# Fitting an antibody to a charged, partly hydrophobic face of a PCI domain-containing protein

This site mixes acids and lysines with exposed hydrophobic side chains, spread over helix, strand and loop. A binder has to cover the greasy parts while repaying the charged and polar groups for the water they lose. The target is a PCI domain-containing protein from a Candidatus Lokiarchaeota archaeon, possibly just one domain of it, and the binder is an antibody Fv. All structures and binding changes here are computed, not measured in the lab.

Target: MILKLKQSEKNRVLIKRTILELGTKYPRIEMKEIAEKCGELPDLIIDVLQKMIKNEEIYAAYFKTSQTVAFNQQANINEIDLLMERYNDWETTRLKKK

Starting Fv: VH: QVQLQESGPGLVKPSETLSLTCTVSGGSGLGGIFWWGWIRQPPGKGLEWIGSIDAGGSTNYNPSLKSRVTISVDTSKNQFSLKMNSMTAADTAVYYCARIQPLYLDDGGGISSGYFDYWGQGTLVTVSS VL: QSALTQPPSVSGAPGQRVAISCTGSSASNVNIDDVHWYQQLPRTAPKLLIYGSSFRDSGVPDRFSGSQSGTSASLVITGLQPEDEADYFCQSYDISLRAEVFGTGTKVTVL

Co-folded model of the target and the binder:
Amino acid sequence: MILKLKQSEKNRVLIKRTILELGTKYPRIEMKEIAEKCGELPDLIIDVLQKMIKNEEIYAAYFKTSQTVAFNQQANINEIDLLMERYNDWETTRLKKK
Amino acid sequence: QVQLQESGPGLVKPSETLSLTCTVSGGSGLGGIFWWGWIRQPPGKGLEWIGSIDAGGSTNYNPSLKSRVTISVDTSKNQFSLKMNSMTAADTAVYYCARIQPLYLDDGGGISSGYFDYWGQGTLVTVSS
Amino acid sequence: QSALTQPPSVSGAPGQRVAISCTGSSASNVNIDDVHWYQQLPRTAPKLLIYGSSFRDSGVPDRFSGSQSGTSASLVITGLQPEDEADYFCQSYDISLRAEVFGTGTKVTVL
Repeated sequence: MILKLKQSEKNRVLIKRTILELGTKYPRIEMKEIAEKCGELPDLIIDVLQKMIKNEEIYAAYFKTSQTVAFNQQANINEIDLLMERYNDWETTRLKKK
Repeated sequence: QVQLQESGPGLVKPSETLSLTCTVSGGSGLGGIFWWGWIRQPPGKGLEWIGSIDAGGSTNYNPSLKSRVTISVDTSKNQFSLKMNSMTAADTAVYYCARIQPLYLDDGGGISSGYFDYWGQGTLVTVSS
Repeated sequence: QSALTQPPSVSGAPGQRVAISCTGSSASNVNIDDVHWYQQLPRTAPKLLIYGSSFRDSGVPDRFSGSQSGTSASLVITGLQPEDEADYFCQSYDISLRAEVFGTGTKVTVL
């Protein structure tokens, strides 16, 4: 049961890394393509993306009709060190004593 | 992280204008993709959305209140404001400001689904002679 | 009156399951596919619980869950706790009015 929680966090960290990488490479990408790259369902990708936007960890928006994520690519590039710092903080797992 | 705080008078006379200000601190202030909203709640009653504004000054209003509501933004102060004319006893309520995170945009850039992810503590406004 | 209707109250004992419905009016054009849920403890501001019908906000216990089917959305609380006694509101967007709409509200009582 504890391993299930840790696995969920690892999956979300991978998704965040992927979204951040894509947000510096492309001005837009289809949600389906992000989901395929992560090997996850679109609903999980949407949840991770929304939380990244909430925490200002990515400059992005999701367009429902085209099912496309648009990135402010230049803003993401200009702030890459700060965005990566926030991402790296999320990679730390604190479920056990370390 | 992000905090919102309402300010303004707690007592307004009938027929006069309510003026409230919400100050946003933390995060990028009024920046980003967020919209900023005013919501009210009469004592013991439900929530009613009044209107919303983005940092660029684009507004959206509750049609039932639109004729007497103006929302404005001052990005240099990280503030947005509510003016509501012709106040009556029925307007007595707790007034909240809140941040709206878009879930989806339409292809023209308008909000097609959004939710209120940070709220101010609320301020009671009483309309009494 | 409201485009989103909720039962006025529901109750349960500690540990039990309660469900709150949020039903769109057939006369309205409310986006029932994307419903958000808020908890309002006594004399406090509403707090986001669920967005996009089923996604929990950060820090919300997994005993809170949301779903959507047909013309209705649902918030379910399992393992009911005394601190869950609060008002709960759903919210969505009315496409025709271009307006945010809150549900009528539900008081949850823990017996």

Numbering runs sequentially along each chain. Binder residues are labelled heavy or light, and each mutant is built on and compared with the incumbent, the best design so far.

## 1. Heavy D107K

Given heavy D107K in CDR-H3, predicted binding drops sharply. The aspartate only grazes target T65 and S66, yet with lysine the model cannot settle on a complex. Such faint contacts don't explain the loss, though reversing a charge near a lysine-rich surface may matter.

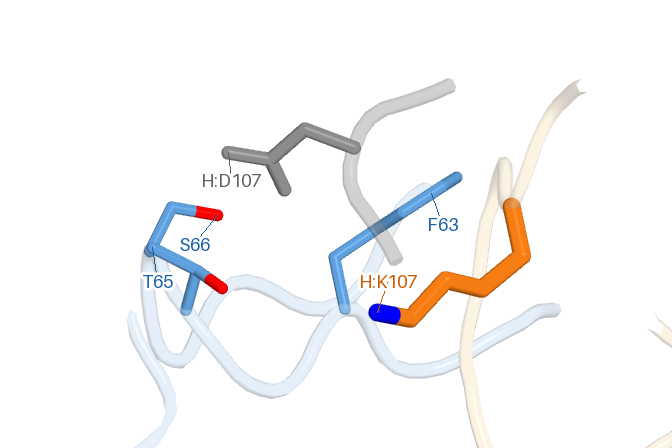
Heavy D107K overlaid on the earlier pose near target F63, T65 and S66, with the old side chain gray, the new one orange and target residues blue. The close-ups each come from a single predicted structure, whose polar contacts are dashed; the text counts only contacts that most of the models share.

## 2. Heavy D106S and D107G

The predicted effect of heavy D106S with D107G is strongly detrimental. These CDR-H3 aspartates brush target F63 and T65/S66, respectively, and the mutant has no reliable placement. Lost negative charge or a floppier loop could be responsible, and the substitutions can't be judged separately.

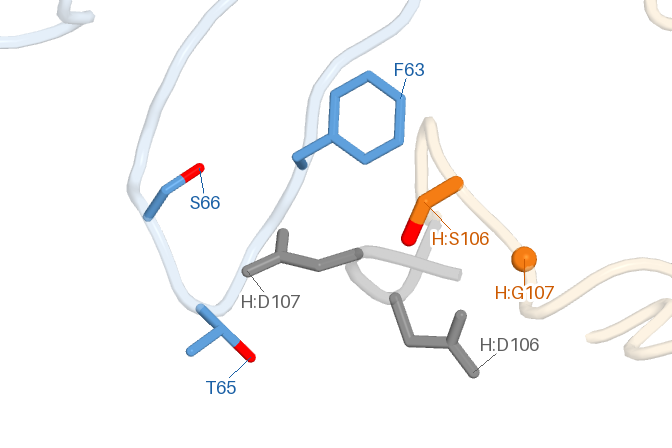
Heavy D106S and D107G overlaid on the earlier pose beside target F63, T65 and S66.

## 3. Heavy D107N and light N31Y

Summary for heavy D107N with light N31Y: a large predicted setback. Light N31, in CDR-L1, has no stable target contact to lose, and the mutant's pose is uncertain. Asparagine keeps roughly the shape of aspartate without the charge. Every replacement of heavy D107 so far removes that charge, which suggests it matters, although the new tyrosine could contribute here.

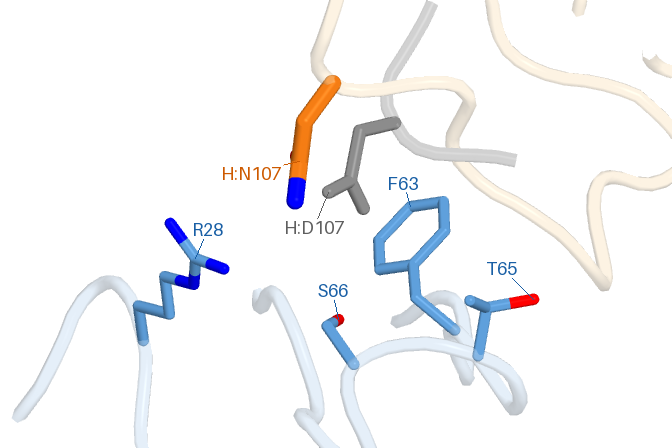
Heavy D107N with target R28, F63, T65 and S66.

## 4. Heavy S28Y and light Y51F

With heavy S28Y and light Y51F, modelled binding falls steeply. Heavy S28 in CDR-H1 hydrogen-bonds to target E56 through both side chain and backbone. Light Y51, a framework residue, hydrogen-bonds to the side chain and backbone of target D47 and rests against Q50. No dependable pose emerges. Each substitution removes or displaces a hydroxyl facing an acid, so either could be costly.

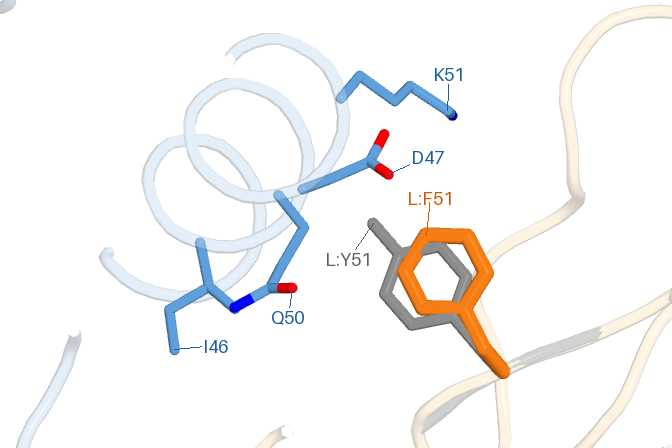
Light Y51F overlaid on the earlier pose near target I46, D47, Q50 and K51.

## 5. Heavy L105Y

The computed effect of heavy L105Y is detrimental. This CDR-H3 leucine lies against target F63 while its backbone pairs with those of target Y62 and K64. The tyrosine version cannot be placed with confidence. Plausibly the larger ring crowds a spot where the main chains must approach closely.

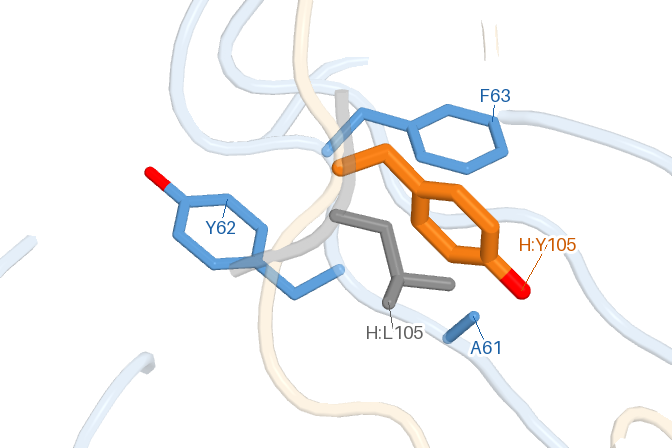
Heavy L105Y beside target A61, Y62 and F63.

## 6. Heavy Y104W

Summary for heavy Y104W: a major predicted setback. The CDR-H3 tyrosine nestles against target Y62 and K64, whereas tryptophan leaves the docking unresolved. Aromatic character alone is evidently not enough, and the indole may be too wide.

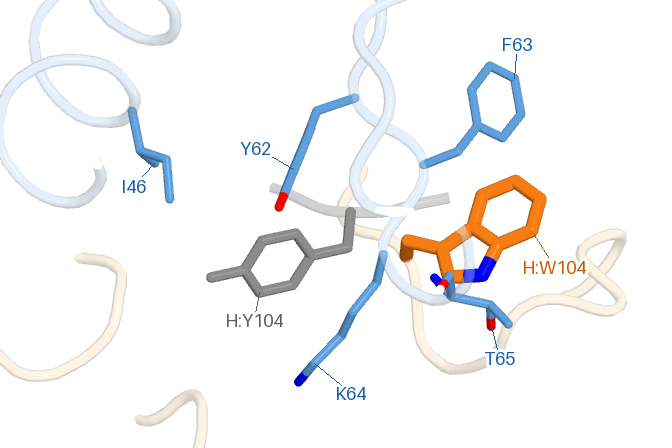
Heavy Y104W overlaid on the earlier pose among target I46, Y62, F63, K64 and T65.

## 7. Heavy Q101L and light S58K

Given heavy Q101L and light S58K, predicted binding stays about level. In CDR-H3, leucine gives up the glutamine's hydrogen bonds to target Q50 but keeps its contact with K54. In CDR-L2, the serine's faint touch on target K51 disappears, and elsewhere heavy F34 leaves target I53. The glutamine's hydrogen bonds look dispensable, unless opposing effects cancel. The starting design remains the incumbent.

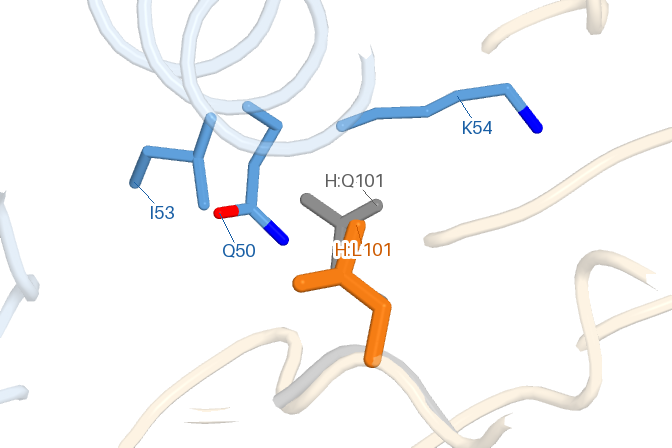
Heavy Q101L with target Q50, I53 and K54.

## 8. Heavy Y104F

The predicted effect of heavy Y104F is favorable, and this mutant becomes the incumbent. Without its hydroxyl, the ring trades target Y62 and K64 for A61 and F63, and the residue gains a backbone hydrogen bond to the backbone of K64. A fully nonpolar ring may sit more easily on this hydrophobic stretch of strand.

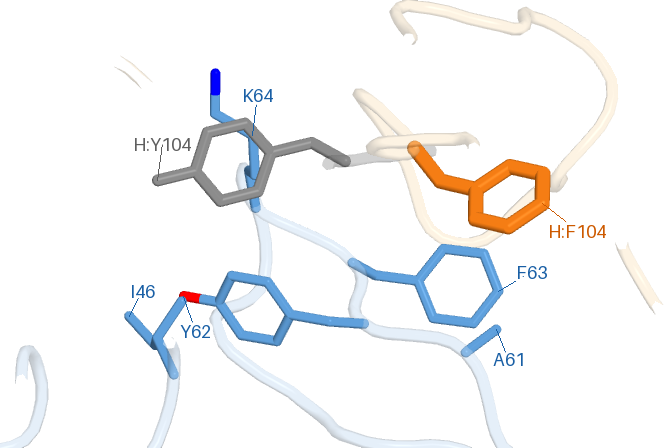
Heavy Y104F among target I46, A61, Y62, F63 and K64.

## 9. Heavy F104Q

Summary for heavy F104Q: a severe setback in predicted binding. A flexible amide replaces the ring that covers target A61 and F63, and no trustworthy complex results. Glutamine could still make the same backbone bond in principle, so the loss points to the ring. Taken with tryptophan, this suggests a spot sized for a single aromatic ring.

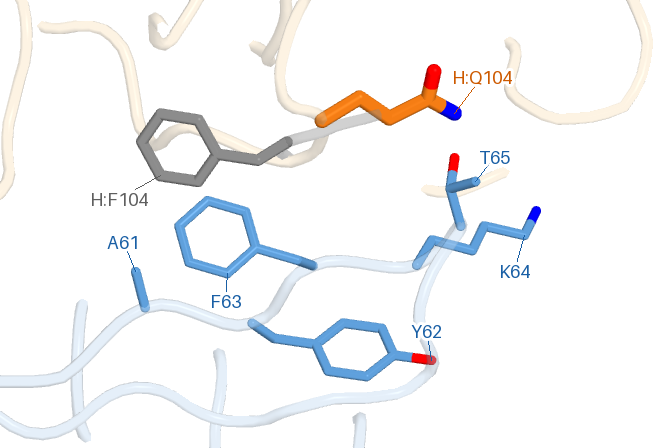
Heavy F104Q beside target A61, Y62, F63, K64 and T65.

## 10. Heavy I33Q and Q101L

With heavy I33Q and Q101L, predicted binding rises, and both enter the incumbent. In CDR-H1, isoleucine only touches target A61, while glutamine hydrogen-bonds to the backbone of target I58 and A60 and leans on Y59. An amide is a natural partner for exposed main chain.

Heavy L101 loses the bond to the target Q50 backbone but stays against I53 and the K54 side chain, whose hydrocarbon stem suits leucine. Heavy D117 gains a salt bridge to target K54, although heavy R99 also brings a like charge close. Neither substitution is tested alone, so the credit belongs to the pair.

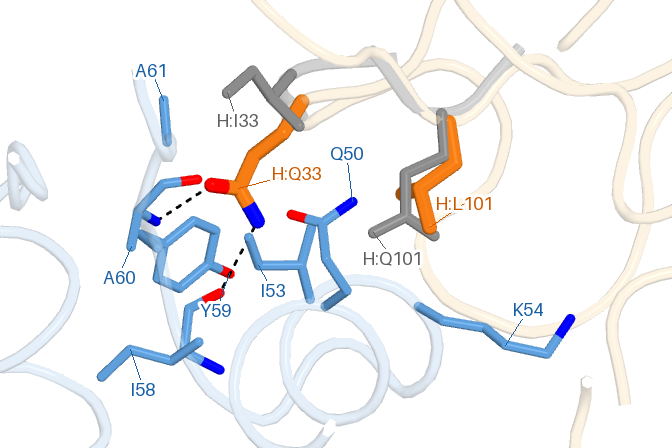
Heavy I33Q and Q101L with target Q50, I53, K54, I58, Y59, A60 and A61.

## 11. Heavy F104Y

The modelled effect of heavy F104Y is roughly neutral, so phenylalanine stays. The ring returns to target Y62 and K64, and the residue's backbone bond to K64 goes, as does the heavy F34 contact with target K54. Neighbors may compensate: heavy P102 and L103 engage target Q50, and heavy L105 reaches A61. Phenylalanine's earlier edge seems to depend on the background.

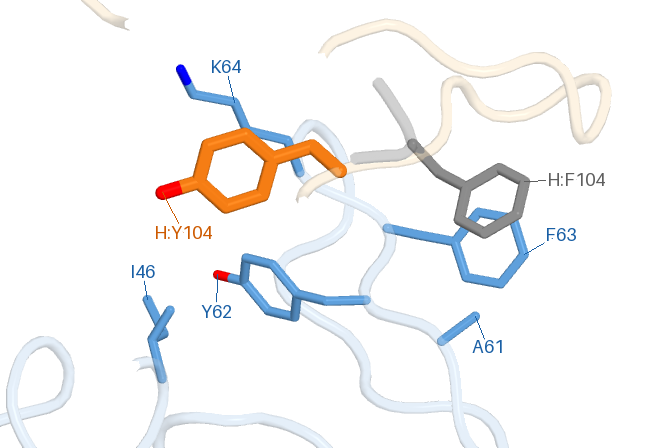
Heavy F104Y among target I46, A61, Y62, F63 and K64.

## 12. Heavy L101D

Summary for heavy L101D: a large computed setback. An acid near target K54 might seem attractive, but the leucine also covers target I53, and the aspartate mutant finds no convincing pose. Burying a short carboxylate against hydrocarbon is probably too expensive, especially as K54 already has acidic partners.

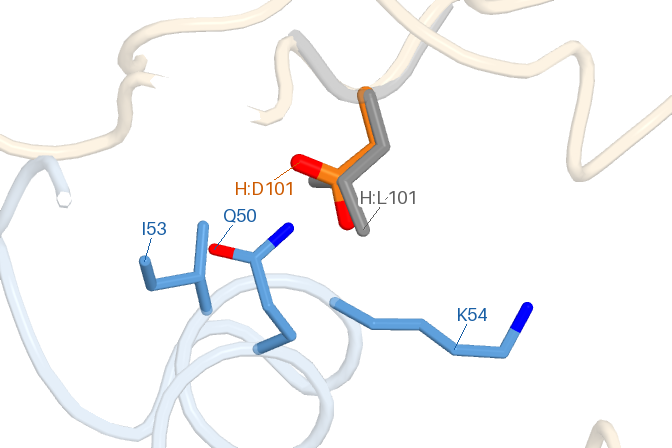
Heavy L101D overlaid on the earlier pose beside target Q50, I53 and K54.

## 13. Light Y51T

Given light Y51T, predicted binding drops. The tyrosine hydrogen-bonds to target D47 and lies against Q50, while threonine keeps no lasting contact. Heavy Y115 also loses its hydrogen bond to target Q50. Threonine has a hydroxyl too, but apparently lacks the reach to deliver it.

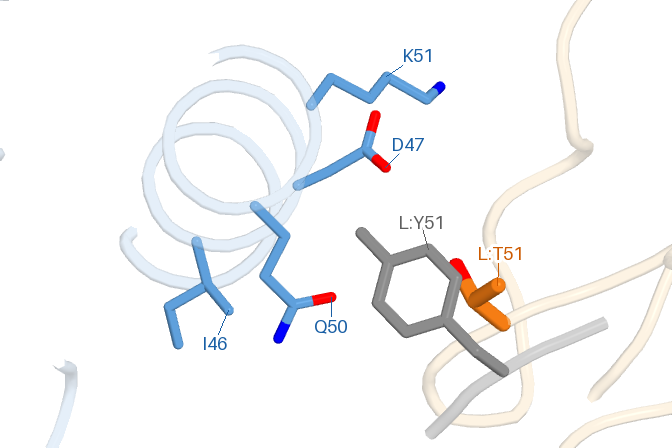
Light Y51T facing target I46, D47, Q50 and K51.

## 14. Heavy L101F

The predicted effect of heavy L101F is strongly detrimental. The ring keeps target I53 and K54 and adds Q50, but the heavy D117 salt bridge with K54 lapses into simple contact. Extra bulk may disturb the lysine's charge pairing, so touching more of the target need not help.

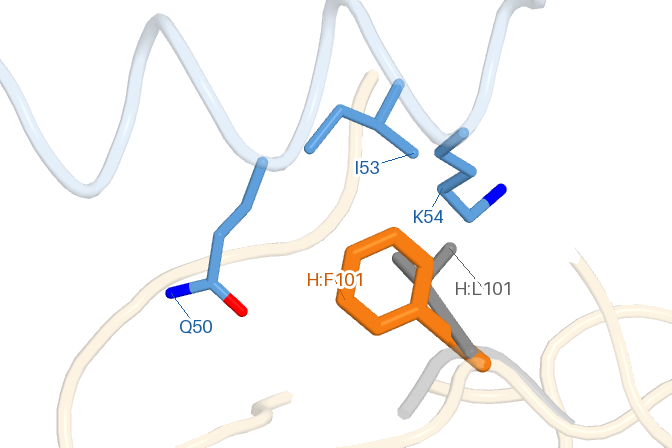
Heavy L101F against target Q50, I53 and K54.

## 15. Light D57W

Summary for light D57W: a predicted setback. This CDR-L2 aspartate forms a salt bridge with target K54, which tryptophan merely lies against. The lysine also loses its salt bridge to heavy D117 and its contact with heavy F34. Relief from the nearby heavy R99 charge apparently doesn't make up for leaving K54 without its acids.

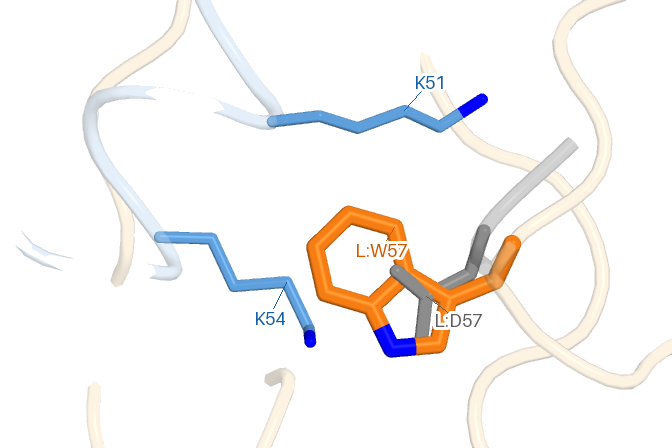
Light D57W near target K51 and K54.

## 16. Light S54H

With light S54H, computed binding rises, and the mutant takes over as incumbent. The CDR-L2 serine makes no consistent target contact, but histidine hydrogen-bonds to target D43. The longer side chain seems to bridge a gap that serine cannot, adding a donor without giving up an existing contact.

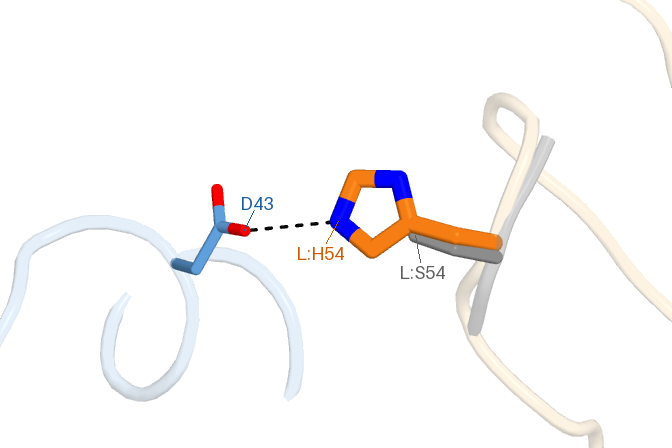
Light S54H next to target D43.

## 17. Heavy S28I and light Y51L

The predicted effect of heavy S28I with light Y51L is strongly detrimental. Isoleucine touches target E56 and keeps the backbone bond, but loses the side-chain one. Leucine drops the tyrosine's contacts with target D47 and Q50. Heavy R99 gains a salt bridge to target E56, while heavy Q33, F34 and Y115 lose contacts with target Y59, I53 and Q50, respectively. As in mutant 4, hydroxyls facing acids are lost, and the blame can't be divided.

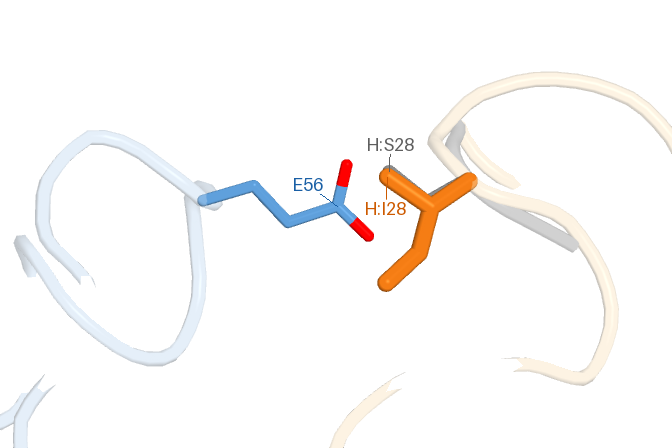
Heavy S28I beside target E56.

## The resulting design

The overall best is mutant 16, which carries heavy I33Q, Q101L and Y104F and light S54H. Its predicted binding is far better than the starting design's, and its interface is modelled with confidence.

Final Fv: VH: QVQLQESGPGLVKPSETLSLTCTVSGGSGLGGQFWWGWIRQPPGKGLEWIGSIDAGGSTNYNPSLKSRVTISVDTSKNQFSLKMNSMTAADTAVYYCARILPLFLDDGGGISSGYFDYWGQGTLVTVSS VL: QSALTQPPSVSGAPGQRVAISCTGSSASNVNIDDVHWYQQLPRTAPKLLIYGSHFRDSGVPDRFSGSQSGTSASLVITGLQPEDEADYFCQSYDISLRAEVFGTGTKVTVL

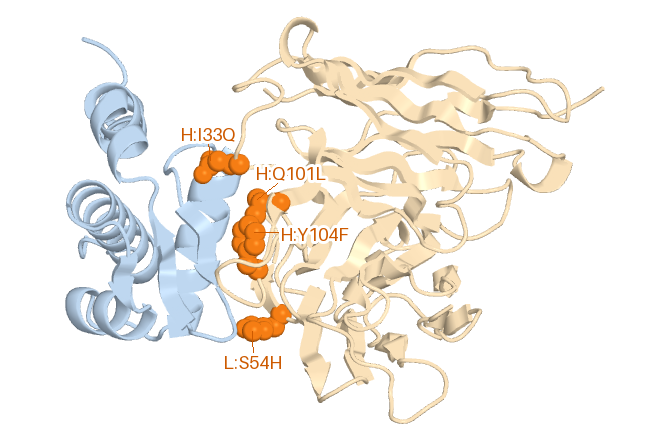
The whole final complex, with the target pale blue, the binder pale orange and side chains that differ from the start as orange spheres.

## What this target wants from a binder

Along the target's strand and following loop, the predictions favor a single aromatic ring at heavy 104, with phenylalanine covering target A61 and F63, and leucine at heavy 105. Both residues pair their backbones with the target's, at K64 and T65. Beside them, heavy D107 forms a salt bridge with target R28 in the final model, which may explain why every mutant lacking it fares poorly. Light D33 and D34 pair with target K64.

At target I53 and K54, the models favor a medium-sized, uncharged side chain at heavy 101, with light D57 and heavy D117 answering the lysine's charge. Leucine works there, together with glutamine at heavy 33 for the exposed target backbone at I58 and A60.

The target's acids appear to want hydrogen-bond donors of suitable length: light H54 for D43, light Y51 for D47 and, less certainly, heavy S28 for E56.

The predictions argue against removing the acids at heavy 107 or light 57, shortening light Y51, placing a charge or a ring at heavy 101, using glutamine at heavy 104, or adding bulk with tryptophan at heavy 104 or tyrosine at heavy 105.